# Editing a nanobody against a DUF190 domain-containing protein

The target is a DUF190 domain-containing protein from an Alphaproteobacteria bacterium.

Target sequence: MQIPGEATRLRIHIGANDTFEREPLVDAIIARARAAGLAGATAWRGITGFGAASHIHRVELVLSHDLPVVIELIDDADRIEAFLPVVQQMIGTGLVTRDTVTVLRYGAITEEKREEE

Starting nanobody, numbered sequentially along the chain: EVQLQASGGGLVQAGGSLRLSCAASRSISNAAFLGWYRQAPGKQRELVASIISDDFTVYPDSVKGRFAISRDNAENTVYLQMNSLKPEDTAVYYCNTWRANSPQFWGQGTQVTVSS

Every structure and outcome here is a computed prediction, and none comes from a laboratory measurement.

1. We begin with Asp54→Phe in the binder's CDR2 loop, where the aspartate forms a salt bridge with target Arg32 and rests against target Ala35. Predicted binding is about the same, so the starting sequence remains our working design. The phenylalanine keeps the Ala35 contact, and the binder shifts, bringing its Ile52 against target Ala82 and Phe83. That packing may offset the lost salt bridge.

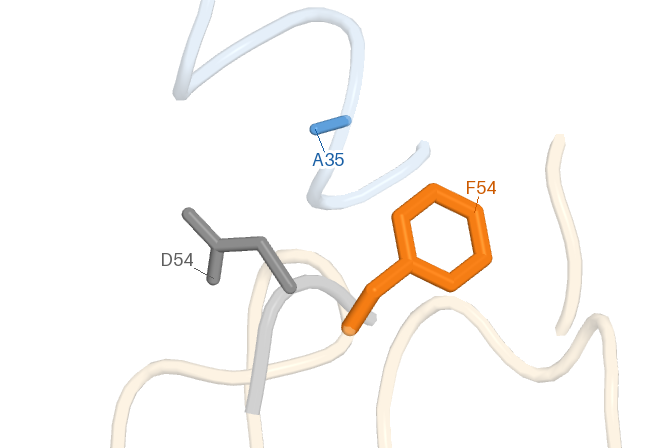
Asp54→Phe beside target Ala35, with the old side chain gray, the new one orange and the target blue. These views use one predicted model apiece and draw its polar contacts as dashes; the description keeps to bonds found in a majority of the models.

2. Next is Ser102→Gly in CDR3, where the serine's backbone hydrogen-bonds to target Arg79. Predicted affinity is higher, and the edit joins the working design. Glycine makes the same bond, so the contacts don't explain the gain. Perhaps the loop settles more easily without a side chain here.

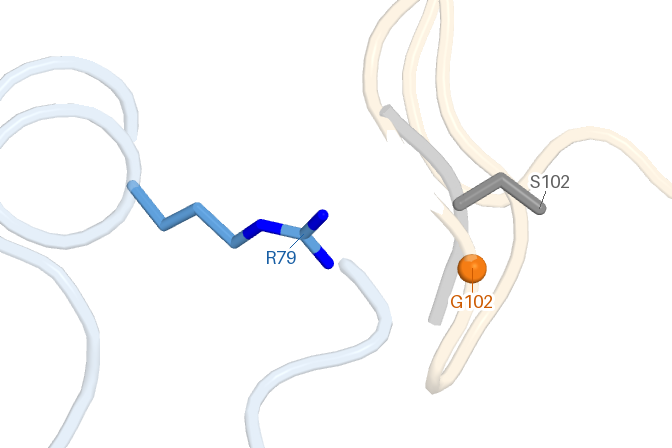
Ser102→Gly with target Arg79.

3. Now Gly102→Tyr puts an aromatic ring on the residue bonded to target Arg79. Predicted binding is much weaker, and glycine stays. The backbone bond survives, but over in CDR2, Ser53 loses its hydrogen bonds to target Ala35. Bulk in one loop may disturb the seating of another.

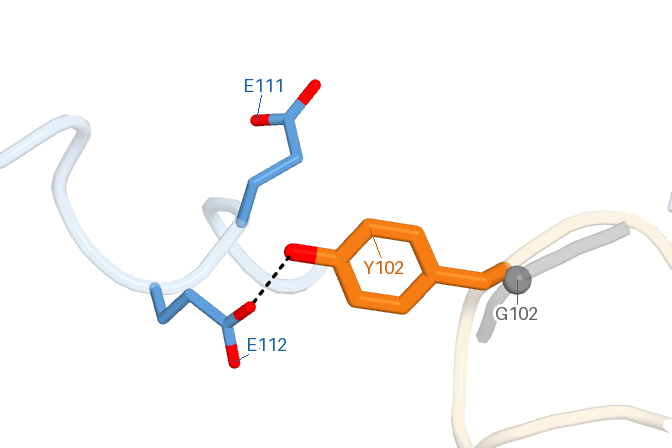
Gly102→Tyr with target Glu111 and Glu112.

4. Gly102→Trp places a larger ring at that same link to target Arg79. This is expected to hurt badly, and it is dropped. The binder can no longer be placed reliably, leaving no new contacts to read, though the result fits a preference for small residues.

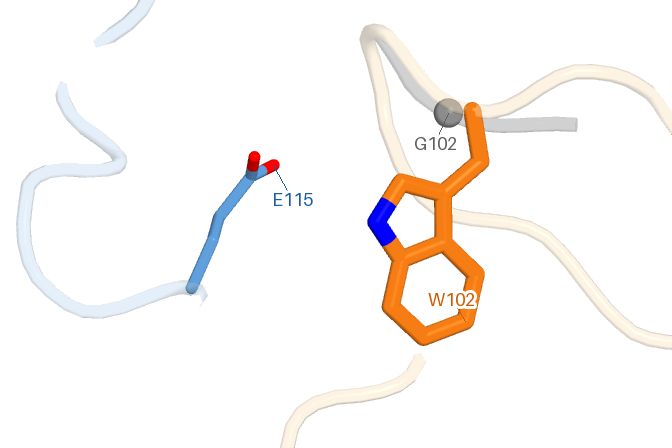
Gly102→Trp with target Glu115.

5. This step combines Ser53→Thr, Asp54→Arg, Asn101→Lys and Gln104→Pro. Ser53 hydrogen-bonds to target Ala35, Asp54 pairs with target Arg32, Asn101 only grazes the surface, and Gln104 bonds to target Asp78. Predicted affinity is far lower, so we keep none of them. The binder shifts and all those bonds disappear. An arginine near target Arg32 could be repelled, but we can't single out one edit.

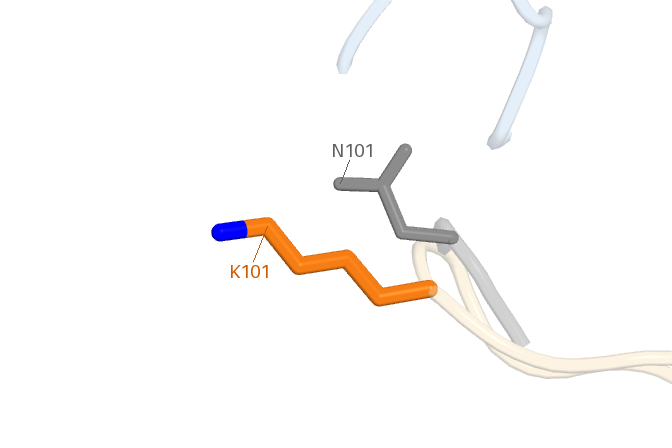
Asn101→Lys, with no target residue near enough to draw.

6. Consider Arg26→Ser and Phe33→Tyr in CDR1, with Trp98→Asp and Ala100→Asp in CDR3. Arg26 has no lasting contact, Phe33 lies against target Ala82, and Ala100 brushes target Gly37. Trp98 covers target Arg79 and Ala82 and hydrogen-bonds to the backbone of target Ala36. The set is predicted to impair binding severely and is discarded. No dependable pose emerges. Trading tryptophan's broad ring for a small charged group is a plausible cause, though it isn't tested alone.

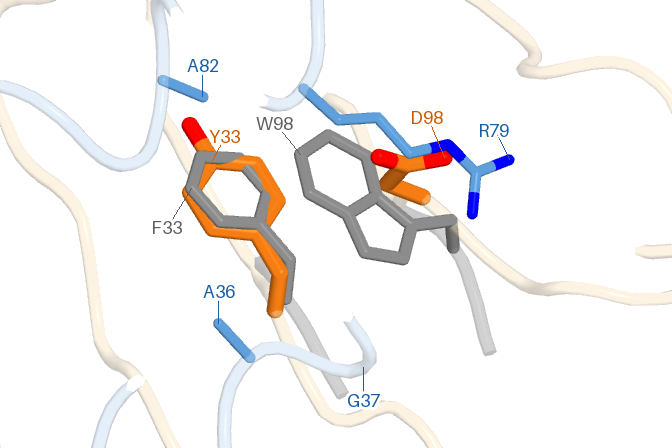
Trp98→Asp and Phe33→Tyr with target Ala36, Gly37, Arg79 and Ala82.

7. Here we have Ser53→Gly, Val58→Thr, Gly102→Ala and Gln104→Ser. Val58 sits against target Pro85 and Val86, while the others hydrogen-bond to target Ala35, Arg79 and Asp78, respectively. Predicted affinity hardly moves, and the working design stands. Gly53 gives up its bonds, and binder Asp54 loses its salt bridge. Meanwhile Thr58 also reaches target Gln89, and both Ala102 and Ser104 bond to target Arg79. Gains and losses may cancel.

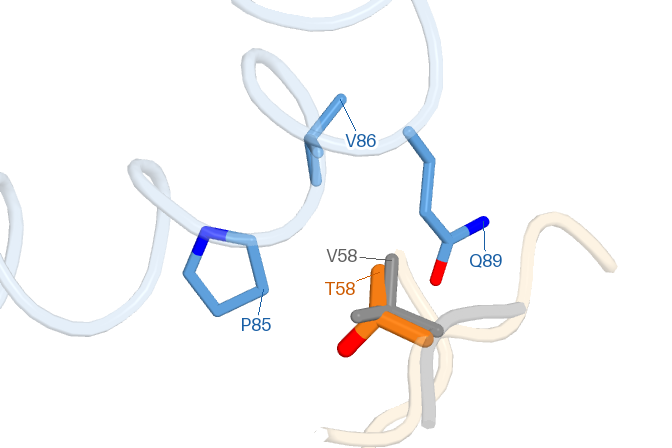
Val58→Thr with target Pro85, Val86 and Gln89.

8. Next come Phe33→Ala, Ile52→Arg, Phe56→Tyr and Tyr59→Phe. Phe33 touches target Ala82, Ile52 lies across target Arg32, Ala35 and Ala36, and Tyr59 skims target Gln89. Phe56 nestles among target Phe20, Arg32, Val86, Gln89 and Met90. Predicted binding is far weaker, and we leave these behind. The binder's placement becomes uncertain, possibly because several nonpolar contacts are altered at once and a positive charge arrives near target Arg32.

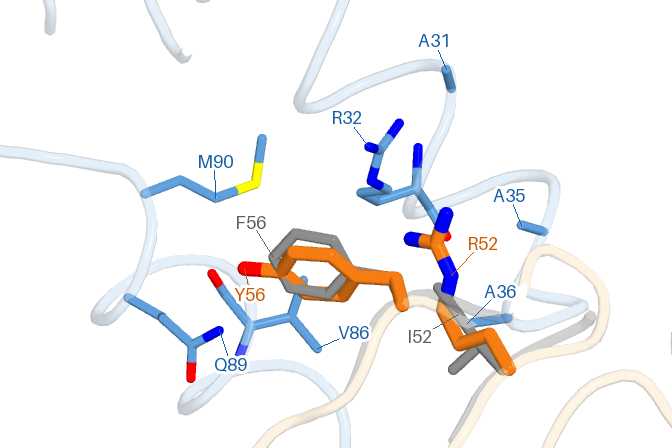
Phe56→Tyr and Ile52→Arg with target Ala31, Arg32, Ala35, Ala36, Val86, Gln89 and Met90.

9. Take Ala32→Val, Asp54→Gly, Val58→Pro and Tyr59→His. Binder Ala32 touches target Ala36, Asp54 pairs with target Arg32, Val58 meets target Pro85 and Val86, and Tyr59 grazes target Gln89. Together they are expected to hurt greatly, so none is kept. In the shifted complex, Val32 and His59 keep their predecessors' contacts, but Gly54 disengages, Pro58 only brushes Gln89, and binder Phe56 loses target Phe20 and Val86. Glycine and proline may be reshaping CDR2.

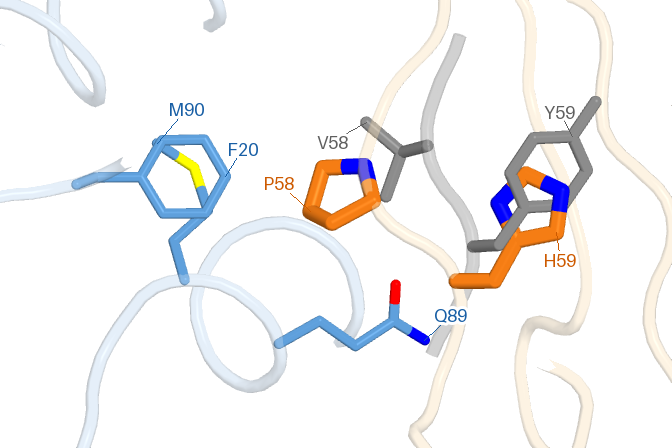
Val58→Pro and Tyr59→His with target Phe20, Gln89 and Met90.

10. This step makes Ile52→Val, Phe56→Tyr, Tyr59→Lys and Gly102→Pro. Ile52 and Phe56 press against the target's helices, Tyr59 lightly touches target Gln89, and Gly102 bonds to target Arg79. Predicted affinity is much lower, and the working design holds. There is no trustworthy pose to inspect. Proline restricts the backbone and tyrosine adds a hydroxyl in largely nonpolar surroundings, so either could contribute.

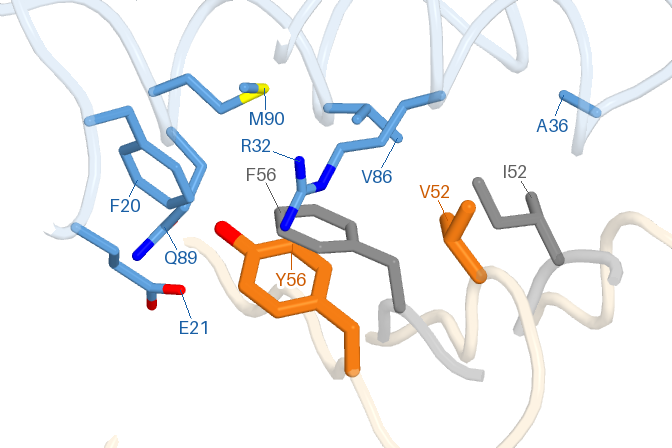
Phe56→Tyr and Ile52→Val with target Phe20, Glu21, Arg32, Ala36, Val86, Gln89 and Met90.

11. Now Gly102→Thr comes alone, again at the backbone bond to target Arg79. It is predicted to impair binding sharply, so glycine remains. That bond persists, but CDR2 loses contacts with target Ala35 and Gln89. Even a modest branched side chain seems too much here.

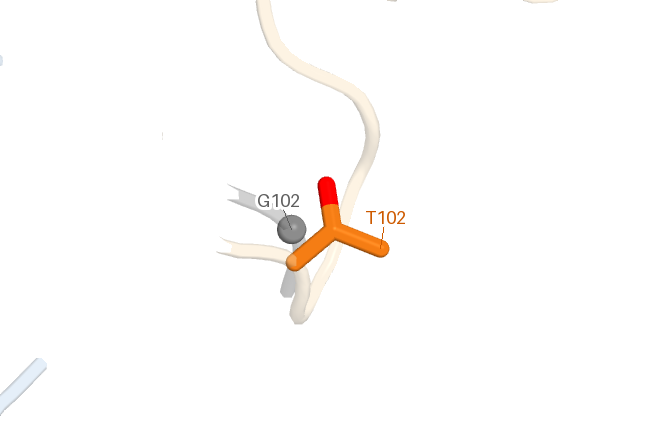
Gly102→Thr, with no target residue within drawing range.

12. Asp54→Asn keeps the shape but removes the charge that pairs with target Arg32. Predicted binding is weaker, and we retain aspartate. Asparagine merely grazes target Ala35, and the shifted binder loses Ser53's backbone bond to that residue. The missing salt bridge may matter, but it can't be the whole explanation, since phenylalanine was tolerated.

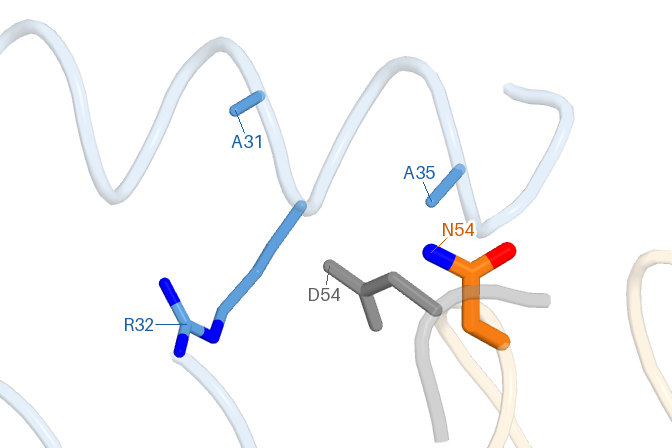
Asp54→Asn with target Ala31, Arg32 and Ala35.

13. Val58→Leu lengthens the CDR2 side chain resting on target Pro85 and Val86. The edit is predicted to improve binding, and we carry it forward. Leucine reaches target Phe20, Val86, Gln89 and Met90. The binder also shifts, so its Leu47 meets target Pro85 and its Tyr37 bonds to the backbone of target Ala82, while Ser53 loses its bonds to target Ala35. Either the nonpolar reach or the new seating could be responsible.

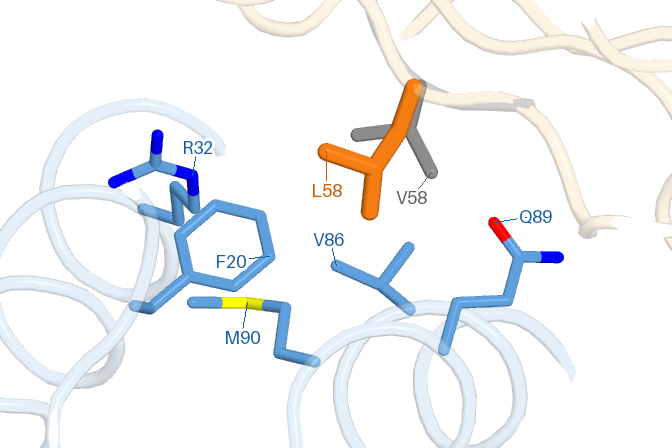
Val58→Leu with target Phe20, Arg32, Val86, Gln89 and Met90.

14. Leu58→Gly removes the side chain touching target Phe20, Val86, Gln89 and Met90. Predicted affinity is essentially unchanged, and leucine stays in the working design. Glycine makes only faint contact, but the binder resettles, with its Phe33 and Leu47 on target Ala82 and Ser53 bonded again to target Ala35. Other residues apparently compensate, so bulk at 58 looks optional.

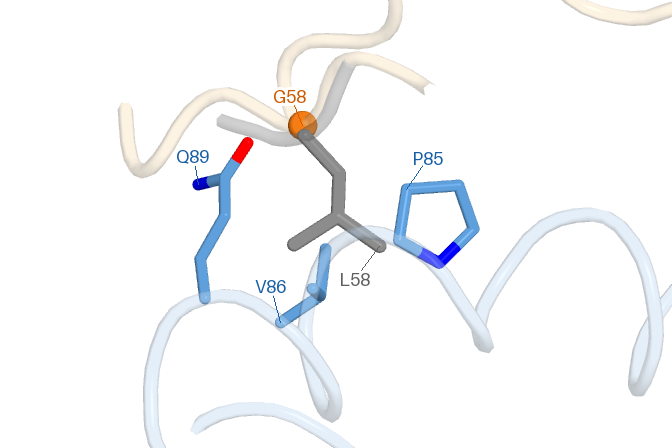
Leu58→Gly with target Pro85, Val86 and Gln89.

15. Ser50→Gly changes a CDR2 residue that just brushes target Val86. Predicted binding is much weaker, so serine stays. No reliable placement is found, and such a slight contact doesn't explain the loss. Serine may support the loop's shape, which glycine could loosen.

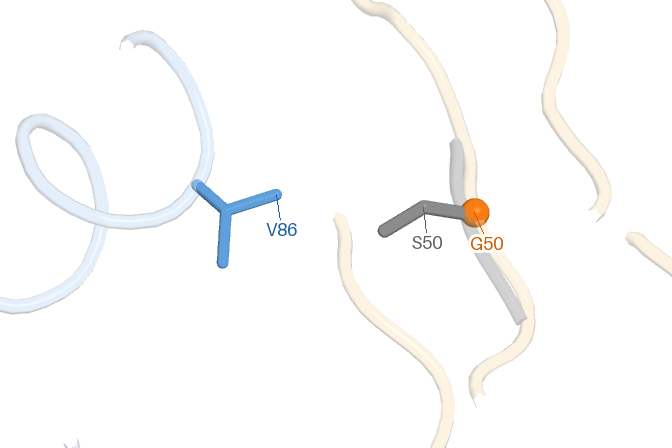
Ser50→Gly with target Val86.

16. Ile52→Gln puts a polar side chain where isoleucine contacts target Arg32, Ala35, Ala36 and Val86. This is expected to hurt, and we set it aside. Glutamine adds a hydrogen bond to Arg32 but loses Val86, and binder Leu47 loses a backbone bond to target Gln89. A nonpolar side chain probably suits this alanine-lined patch better.

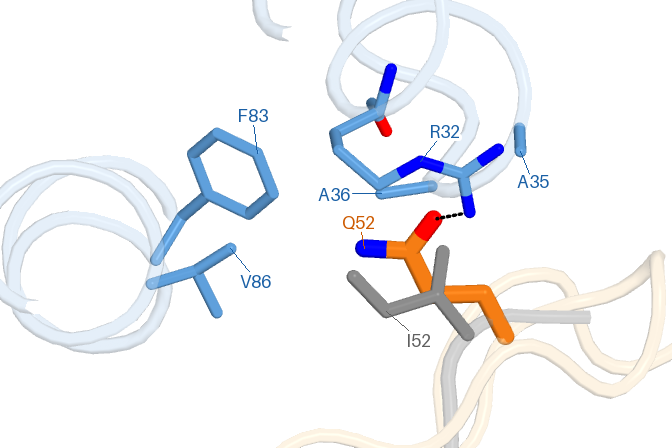
Ile52→Gln with target Arg32, Ala35, Ala36, Phe83 and Val86.

17. Now take Asp55→Gly, Leu58→Ala, Asn101→Gly and Gln104→Ser. Asp55 has no stable contact, Leu58 lies in the patch around target Val86, Asn101 grazes target Gly37 and Lys113, and Gln104 bonds to the backbone of target Asp78. Predicted binding is stronger, and all four enter the working design. Ala58 rests on target Pro85 and Val86, Ser104 bonds to target Arg79, and the glycines touch little or nothing. The binder shifts, restoring Ser53's backbone bond to target Ala35. Smaller side chains may ease the fit, but the credit belongs to the set.

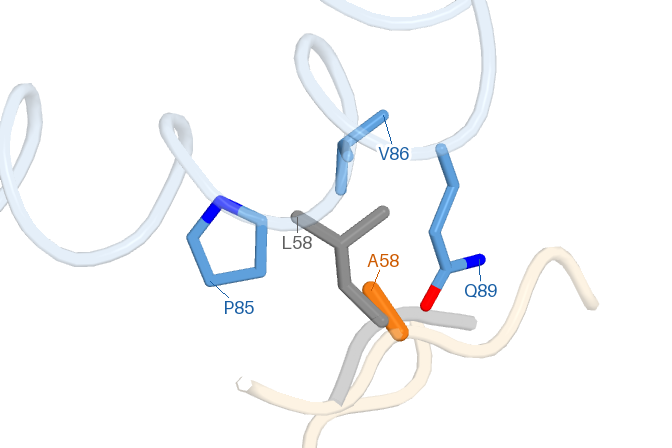
Leu58→Ala with target Pro85, Val86 and Gln89.

That gives us the best design overall, with predicted binding far stronger than at the start. Its net edits are Asp55→Gly, Val58→Ala, Asn101→Gly, Ser102→Gly and Gln104→Ser.

Final sequence: EVQLQASGGGLVQAGGSLRLSCAASRSISNAAFLGWYRQAPGKQRELVASIISDGFTAYPDSVKGRFAISRDNAENTVYLQMNSLKPEDTAVYYCNTWRAGGPSFWGQGTQVTVSS

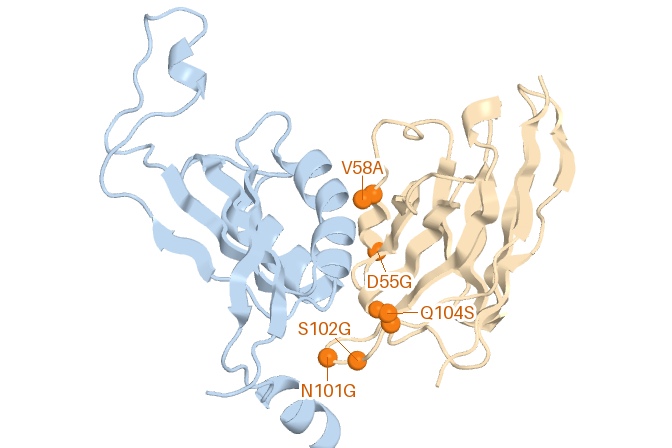
The final complex, with the target pale blue, the binder pale orange and side chains that differ from the start as orange spheres.

So what does this target want? The predictions favor nonpolar packing against its helices: binder Ile52 on target Ala35 and Ala36, Phe56 among target Phe20, Val86 and Met90, and Phe33, Leu47 and Trp98 around target Ala82. Polar links complete the confidently modelled interface, joining binder Ser53 to target Ala35, Asp54 to target Arg32, the Thr57 and Tyr59 backbones to target Gln89, and Gly102 and Ser104 to target Arg79.

On the binder, the clearest predicted preferences are glycine at 102, serine over glycine at 50, and isoleucine over glutamine at 52. Position 54 accepts aspartate or phenylalanine better than asparagine, and 58 accepts leucine or something very small. The predictions argue against bulky or branched residues at 102. Less firmly, because these edits only came in groups, they also argue against replacing the aromatics at 33, 56 and 98, putting arginine at 52 or 54, or adding proline to the contact loops.